Side-chain changes in a nanobody modelled against a DUF3892 domain

The target was a bacterial DUF3892 domain-containing protein, with the sequence: MPQQIFCINRIDHTSPHYRITHVGWPGKKIPAAQAIRNIEQKLESYFVKPPGASHFVDVIVKYREGRPYLTTEADGDKQDNLLSLPECP

The starting nanobody, numbered sequentially rather than by an antibody scheme, was: QVQLQESGGGLVQAGGSLRLSCAASGYTSDLQYMGWYRQAPGKEREFVAAIDYDGITYYADSVKGRFTISRDNAKNTVYLQMNSLKPEDTAVYYCAAFSYRGGWKFYWGQGTQVTVSS

Here is the predicted structure of the unmutated complex.
């Protein structure tokens, strides 16, 4: 069953494609590297619910300079719904 | 603004039960989940249980099988049924709500004391 992501942690950075270190839901968070492995190995899938929407946006893995990262935007030129989430406690 | 009002805390013997309630009011149209956290003296606040708008429930391992979270369908009210209470459950229990209002925010109640005597 897909898991909704409610929060992220990230390294404080000036880039809009700031590196996410964790993703989370009530009572749990996992490292972004684990979420990436889960997606690529088809073990789990993740989504975000945009505010006020009746639909979900899938979390996908993209590569930059050969390194994977999590995002909700296919082309990377729009505001990422994942980056707008609050910090995990 | 979202306001949260807890009720139902108190003193109970080990092995007993309590039921906590938390009512949300104010701007509740984008409420994504509600739940409970607790904080014992000298410890960090820790997650207890949550229920999202779709009715999916989440529990800390330490309370699974003993606590049950539920939601009133017509209200923005959640309940925490706490059974088989242990002295280790003694804490201030805080209602929390996760909502969008100009950004994603957590809202917290004032807390209600639960004391479990042995």
């Amino acid at each position: 069953m897909p898991q909704q992501i409610f929060c992220i942690n990230r390294i404080d950075h000036t880039s809009p494609h700031y590196r996410i270190t964790h993703v989370g839901w009530p009572g749990k968070k996992i490292p972004a590297a684990q979420a990436i492995r889960n997606i690529e190995q088809k073990l789990e899938s993740y989504f975000v619910k945009p505010p006020g929407a009746s639909h979900f946006v899938d979390v996908i893995v993209k590569y930059r300079e050969g390194r994977p990262y999590l995002t909700t935007e296919a082309d990377g030129d729009k505001q990422d719904n994942l980056l707008s989430l609050p910090e995990c406690p | 603004q979202v306001q949260l009002q807890e009720s139902g805390g108190g003193l109970v013997q080990a092995g007993g039960s309590l039921r906590l309630s938390c009512a949300a009011s104010g701007y509740t149209s984008d409420l994504q989940y509600m739940g409970w956290y607790r904080q014992a003296p000298g410890k960090e606040r820790e997650f207890v249980a949550a229920i999202d708008y779709d009715g999916i429930t989440y529990y800390a391992d330490s309370v699974k099988g003993r606590f049950t979270i539920s939601r009133d369908n017509a209200k923005n009210t959640v309940y925490l049924q706490m059974n088989s209470l242990k002295p280790e459950d003694t804490a201030v229990y805080y209602c929390a709500a996760f909502s969008y209002r100009g950004g994603w925010k957590f809202y917290w109640g004032q807390g209600t004391q639960v004391t479990v005597s042995s």

All structures and binding outcomes described here were predicted by computation, and none was measured.

The first trial made the edits Y33D/Y100F. The nanobody's Tyr33, in CDR1, lay against target Phe6 and Pro26, and its Tyr100, in CDR3, against target Pro51. The variant was predicted to bind much worse and could not be placed reliably. A small, charged aspartate was probably a poor cover for two nonpolar rings. The starting design remained the template, the running best on which edits were made.

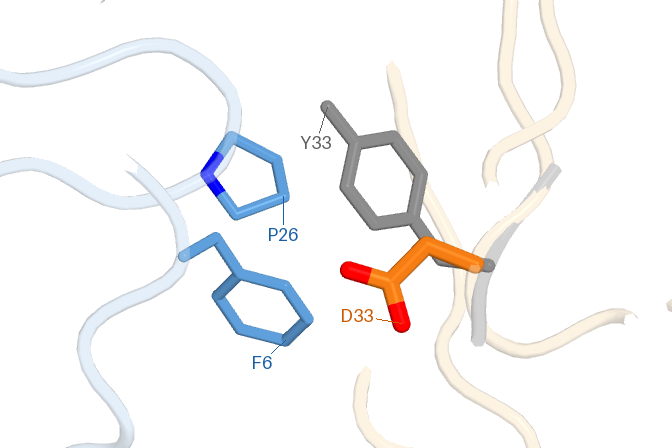
Y33D laid onto the earlier pose beside target Phe6 and Pro26, with the old side chain gray, the new one orange and target residues blue. Each close-up shows one of several predicted models, with close polar atoms joined by dashes; the discussion ignores those that don't recur across predictions.

Q32W/Y58W came next. Gln32 in CDR1 only grazed target Gln4, Phe6 and Lys49, while Tyr58 in CDR2 hydrogen-bonded to target Gln3 and rested on Trp25 and Pro26. Predicted binding was reduced, and the pose became uncertain. Either tryptophan may have been too bulky.

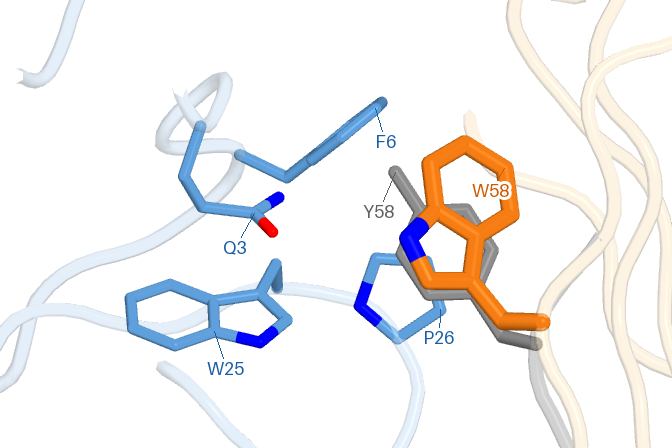
Y58W with target Gln3, Phe6, Trp25 and Pro26.

Q32Y/Y58W altered the same two residues, with the same starting contacts. This pair was also disfavored by the calculation and gave no dependable pose. The shared Trp58 was a possible cause, but an aromatic ring at position 32 could equally have been responsible.

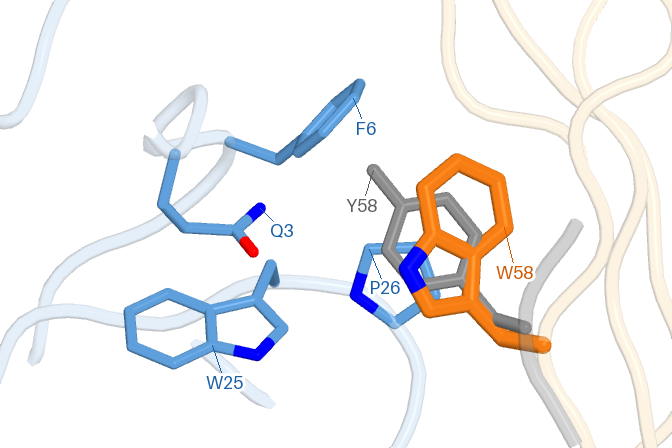
Y58W beside target Gln3, Trp25 and Pro26.

In CDR2, D52N/D54E changed two aspartates that brushed target Phe6 and Phe56, respectively. The variant was expected to be a weaker binder, and its placement was unclear. Such faint contacts did not explain why two conservative edits mattered.

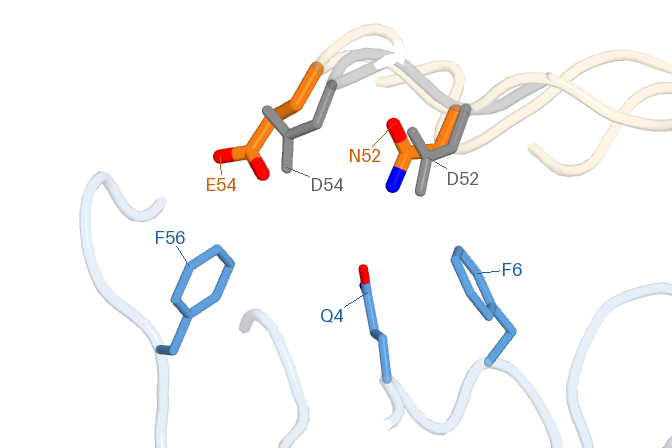
D52N/D54E with target Gln4, Phe6 and Phe56.

F98L/W104R replaced two CDR3 aromatics. Phe98 sat against target Phe6 and Pro86, and Trp104 against target Pro51, Leu85 and Pro86. The variant was predicted to bind better and became the template. Leu98 kept both partners, whereas Arg104 made no lasting contact. The nanobody shifted, bringing its Gln32 and Asp52 onto target Phe6 and its Tyr100 onto target Leu85. Shedding bulk may have let it settle more closely, though neither edit could be credited alone.

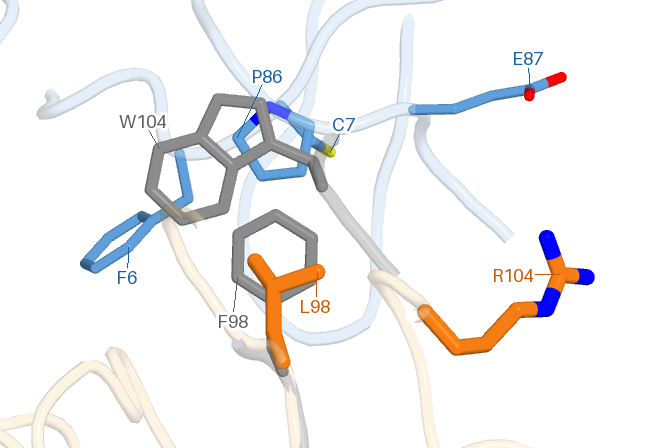
F98L/W104R, with the old binder laid onto the new pose, near target Phe6, Cys7, Pro86 and Glu87.

D54L/F106D acted on Asp54, which now formed a salt bridge with target Lys49, and on Phe106 in CDR3, which covered target Pro89. The calculation strongly disfavored the pair and left the pose unresolved. Leucine could not maintain a salt bridge and aspartate offered proline little nonpolar surface, so either could have contributed.

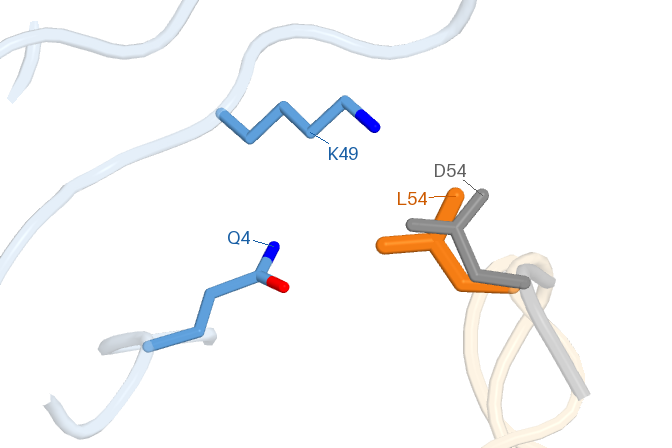
D54L laid onto the earlier pose, with target Gln4 and Lys49.

Q32E/L98M changed two residues touching target Phe6, of which Leu98 also met target Pro86. Predicted binding was greatly reduced, and no reliable complex emerged. Glutamate may have put an unwelcome charge beside the ring, and flexible methionine may have fitted less snugly than leucine.

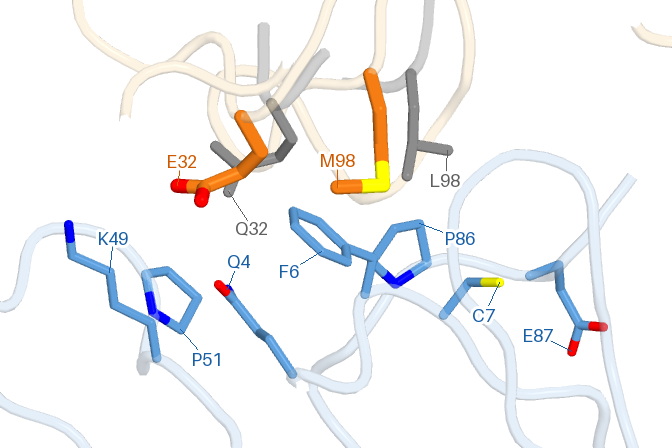
Q32E/L98M near target Phe6, Lys49 and Pro86.

The CDR1 pair Q32Y/Y33T followed. Both original residues contacted target Phe6, and Tyr33 also reached target Pro26. The result was expected to be a much weaker binder, with an uncertain pose. A ring at position 32 apparently could not make up for losing the one at 33.

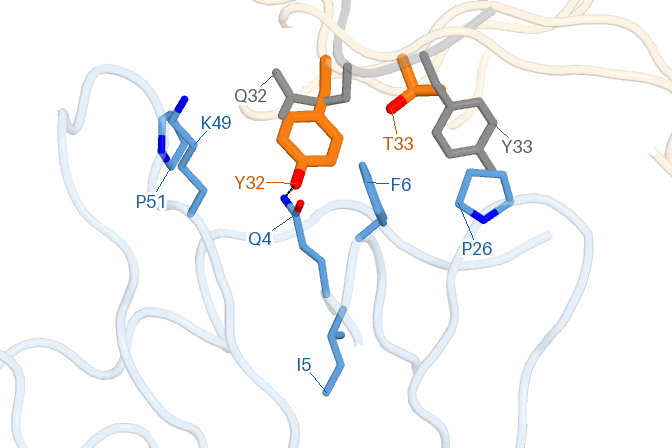
Q32Y/Y33T near target Gln4, Phe6 and Pro26.

D52L/L98W edited Asp52, which leaned on target Phe6, and Leu98, which touched target Phe6 and Pro86. The variant was predicted to bind worse and was not convincingly placed. More hydrophobic surface was not enough, perhaps because tryptophan overfilled the space at position 98.

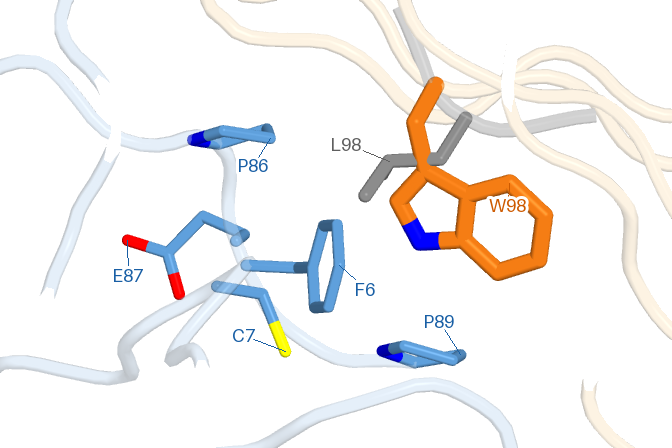
L98W with target Phe6, Pro86 and Pro89.

In Y58L/Y100W, the outgoing tyrosines lay on target Pro26 (position 58) and on target Pro51 and Leu85 (position 100). The calculation disfavored this variant by a wide margin and gave no trustworthy pose. Position 58 lost a flat ring and position 100 gained a larger one, and either might have spoiled the fit against the prolines.

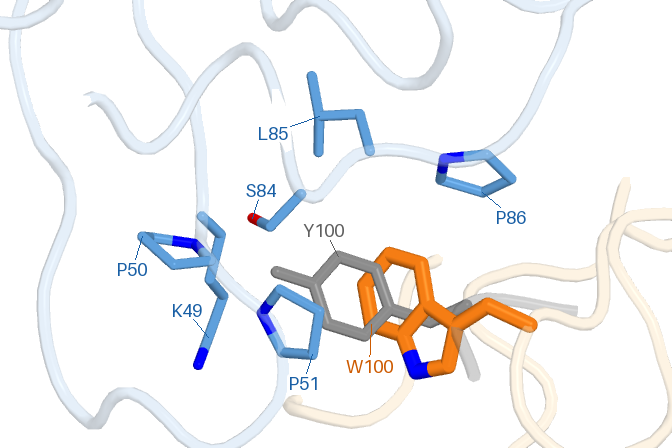
Y100W with target Pro51, Leu85 and Pro86.

D52Q/Y53W changed neighbors in CDR2, where Asp52 touched target Phe6 and Tyr53 had no consistent partner. Predicted binding was greatly improved, and this variant became the template. Gln52 stayed on Phe6, while Trp53 hydrogen-bonded to target Gln4 and nestled against Phe6, Lys49 and Phe56. Hydrogen bonds also appeared from the nanobody's Asp30 to the target Gly52 backbone, Tyr58 to target Gln3, and Tyr100 to the target Phe6 backbone. An indole, with its broad face and NH donor, plausibly suited this partly aromatic, partly polar patch, although the edits were not tested separately.

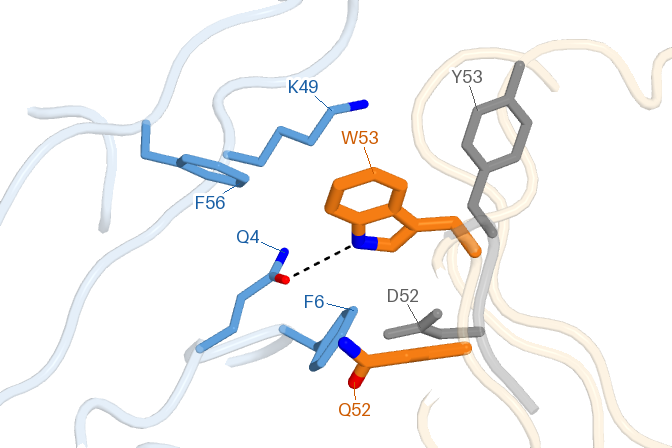
D52Q/Y53W with target Gln4, Phe6, Lys49 and Phe56.

D30E/Y100F involved two of those bonds, from Asp30 in CDR1 to target Gly52 and from Tyr100 to target Phe6. Tyr100 also lay against target Pro51, Leu85 and Pro86. The variant was predicted to bind far worse. Phe100 kept the nonpolar contacts but had no hydroxyl for the bond, Glu30 only skimmed Gly52, and the nanobody's Arg101 left that glycine. Losing both backbone bonds probably accounted for the decline.

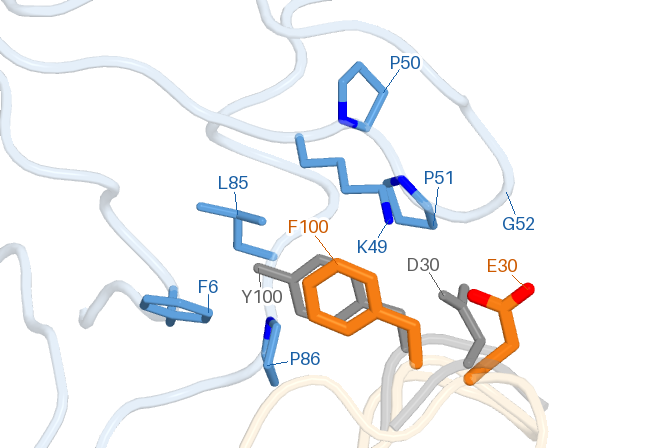
D30E/Y100F with target Phe6, Pro51, Gly52, Leu85 and Pro86.

D54E/F106Y altered Asp54, by then without a regular target partner, and Phe106, still on target Pro89. Predicted binding fell sharply, and the pose was ill defined. The contacts offered no clear reason why an added methylene and hydroxyl should cost so much.

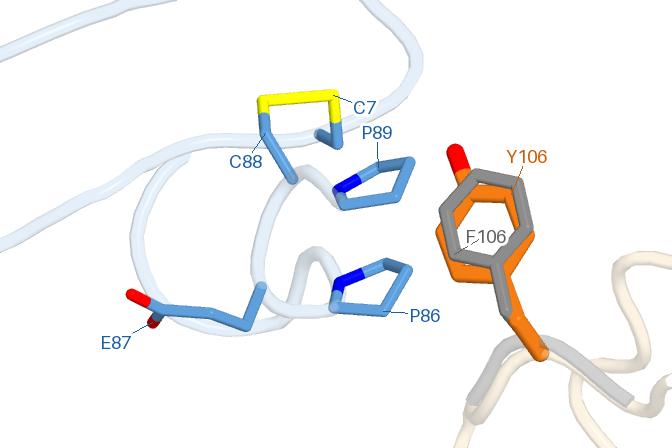
F106Y with target Cys7, Pro86 and Pro89.

Y100F/F106L changed the tyrosine bonded to the target Phe6 backbone and the phenylalanine on target Pro89. The variant was expected to be a weaker binder. Both replacements preserved the nonpolar contacts, but the hydrogen bond vanished, again suggesting a role for the hydroxyl. The nanobody's Arg104 traded target Pro51 for Ser84, and its Arg101 lost target Gly52.

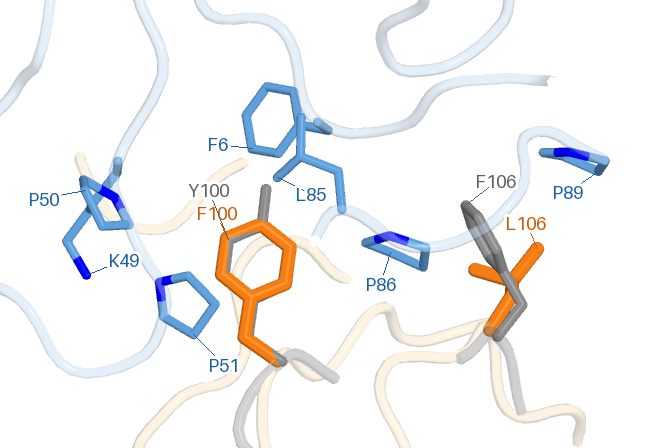
Y100F/F106L with target Phe6, Pro51, Leu85, Pro86 and Pro89.

Y100M/K105M paired the same tyrosine with Lys105, a CDR3 residue at the fringe of target Pro86. The pair was heavily disfavored by the calculation. Met105 remained peripheral, and Met100 still reached target Pro51, Leu85 and Pro86, but the backbone bond and the Arg101 contact disappeared. Nonpolar contact alone seemed insufficient at position 100.

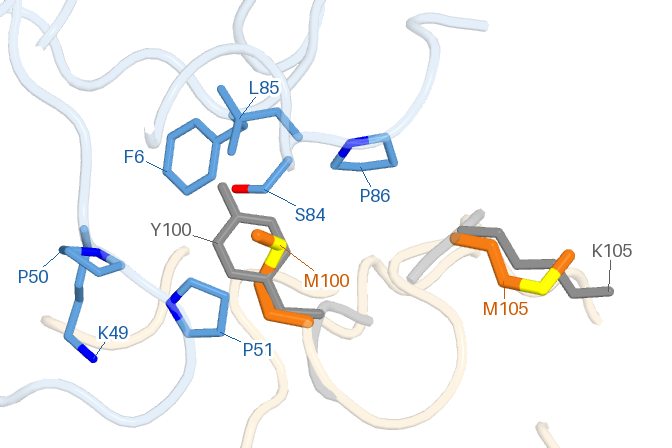
Y100M/K105M with target Phe6, Pro51, Leu85 and Pro86.

Y33F/R101W edited Tyr33, on target Phe6 and Pro26, and Arg101, on target Gly52. The variant was predicted to bind worse. Phe33 held both partners and the nanobody's Phe106 gained target Cys7, but Trp101 found no stable contact and the nanobody's Asp30 lost its bond to target Gly52. Disturbance around that glycine was a plausible cause.

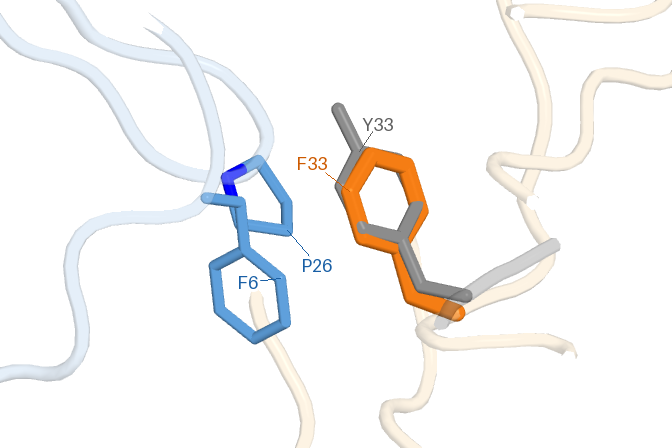
Y33F with target Phe6 and Pro26.

Y58H/F106M replaced Tyr58, which bonded to target Gln3 and rested on Pro26, and Phe106, which covered target Pro89. The calculation favored this variant, and it became the template. His58 and Met106 each kept their proline, while the Gln3 bond and the contact of Arg101 with target Gly52 were lost, so neither appeared essential. A compact ring and a flexible nonpolar chain may have fitted better, but the contacts did not explain the gain.

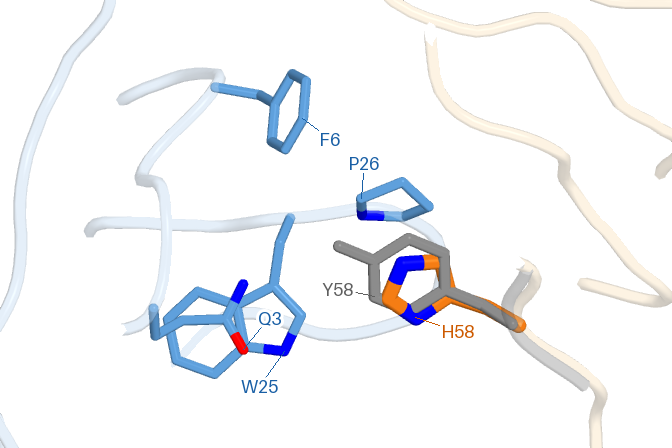
Y58H with target Gln3, Trp25 and Pro26.

Q52I/L98F changed two residues lying against target Phe6, with Leu98 also meeting target Pro86. The variant was expected to be a far weaker binder and had no well-defined pose. Branched isoleucine or the restored phenylalanine may have crowded Phe6.

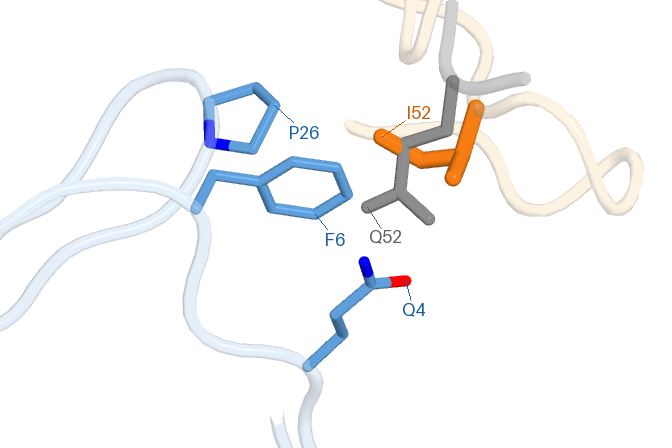
Q52I with target Gln4, Phe6 and Pro26.

D30S/L98I altered Asp30, which now formed a salt bridge with target Lys49 besides its bond to the Gly52 backbone, and Leu98, on target Phe6 and Pro86. Predicted binding was much reduced. Ser30 no longer engaged the target, and Ile98 kept only Pro86. The nanobody's Tyr100 moved its backbone bond from target Phe6 to Lys49, and its Arg104 lost target Pro51 and a bond to the Ser84 backbone. New contacts, including nanobody Tyr37 on target Pro89, apparently did not compensate for the lost charge pair and the thinner cover on Phe6.

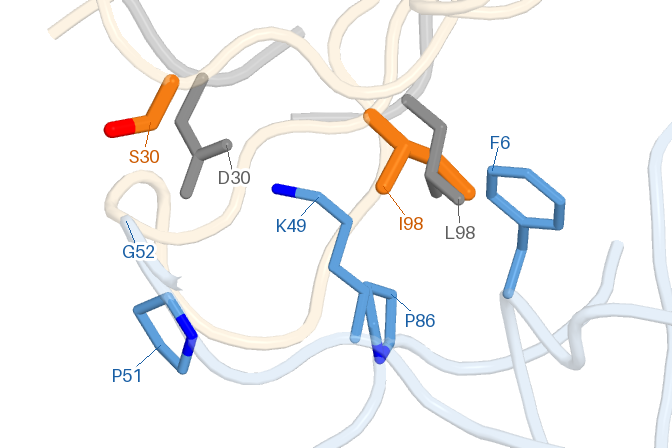
D30S/L98I with target Phe6, Lys49, Gly52 and Pro86.

The best design overall carried D52Q/Y53W/Y58H/F98L/W104R/F106M. It had a confidently modelled interface and was predicted to bind far better than the starting nanobody. Its sequence was: QVQLQESGGGLVQAGGSLRLSCAASGYTSDLQYMGWYRQAPGKEREFVAAIQWDGITHYADSVKGRFTISRDNAKNTVYLQMNSLKPEDTAVYYCAALSYRGGRKMYWGQGTQVTVSS

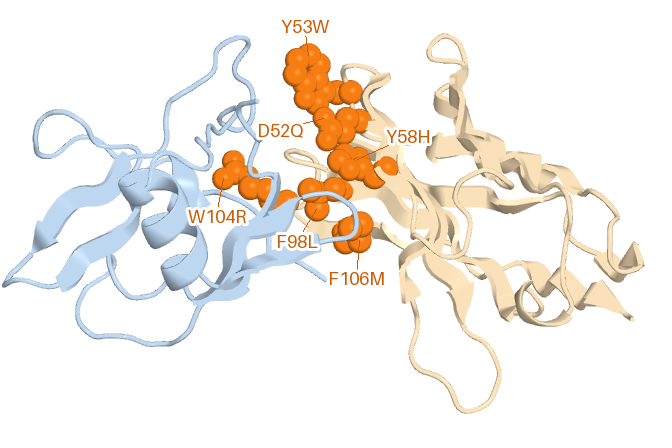
The final complex, with the target pale blue, the nanobody pale orange and side chains that differ from the start as orange spheres.

Taken together, the predictions favored a binder that surrounded target Phe6, here with Gln32, Tyr33, Gln52, Trp53 and Leu98. The preferred designs had an aromatic ring at 33, uncharged amides at 32 and 52, tryptophan at 53 to reach target Gln4, Lys49 and Phe56, and leucine rather than a bulkier or differently shaped residue at 98. Exposed prolines supplied the surrounding surface. Target Pro26 was covered by Tyr33, His58, Ala50 and framework Phe47, target Pro51 and Pro86 by Tyr100, and target Pro89 by nonpolar Met106.

The calculations also favored well-placed polar groups: a short acid at 30 for target Lys49 and the Gly52 backbone, and the Tyr100 hydroxyl for the target Phe6 backbone. Arg104 added a bond to the target Ser84 backbone. Disfavored variants included those that removed the groups at 30 or 100, put acids at 32, 33 or 106, added bulk at 32, 58 or 98, or replaced Asp54. Because every trial combined two edits, these preferences for single positions remained inferences.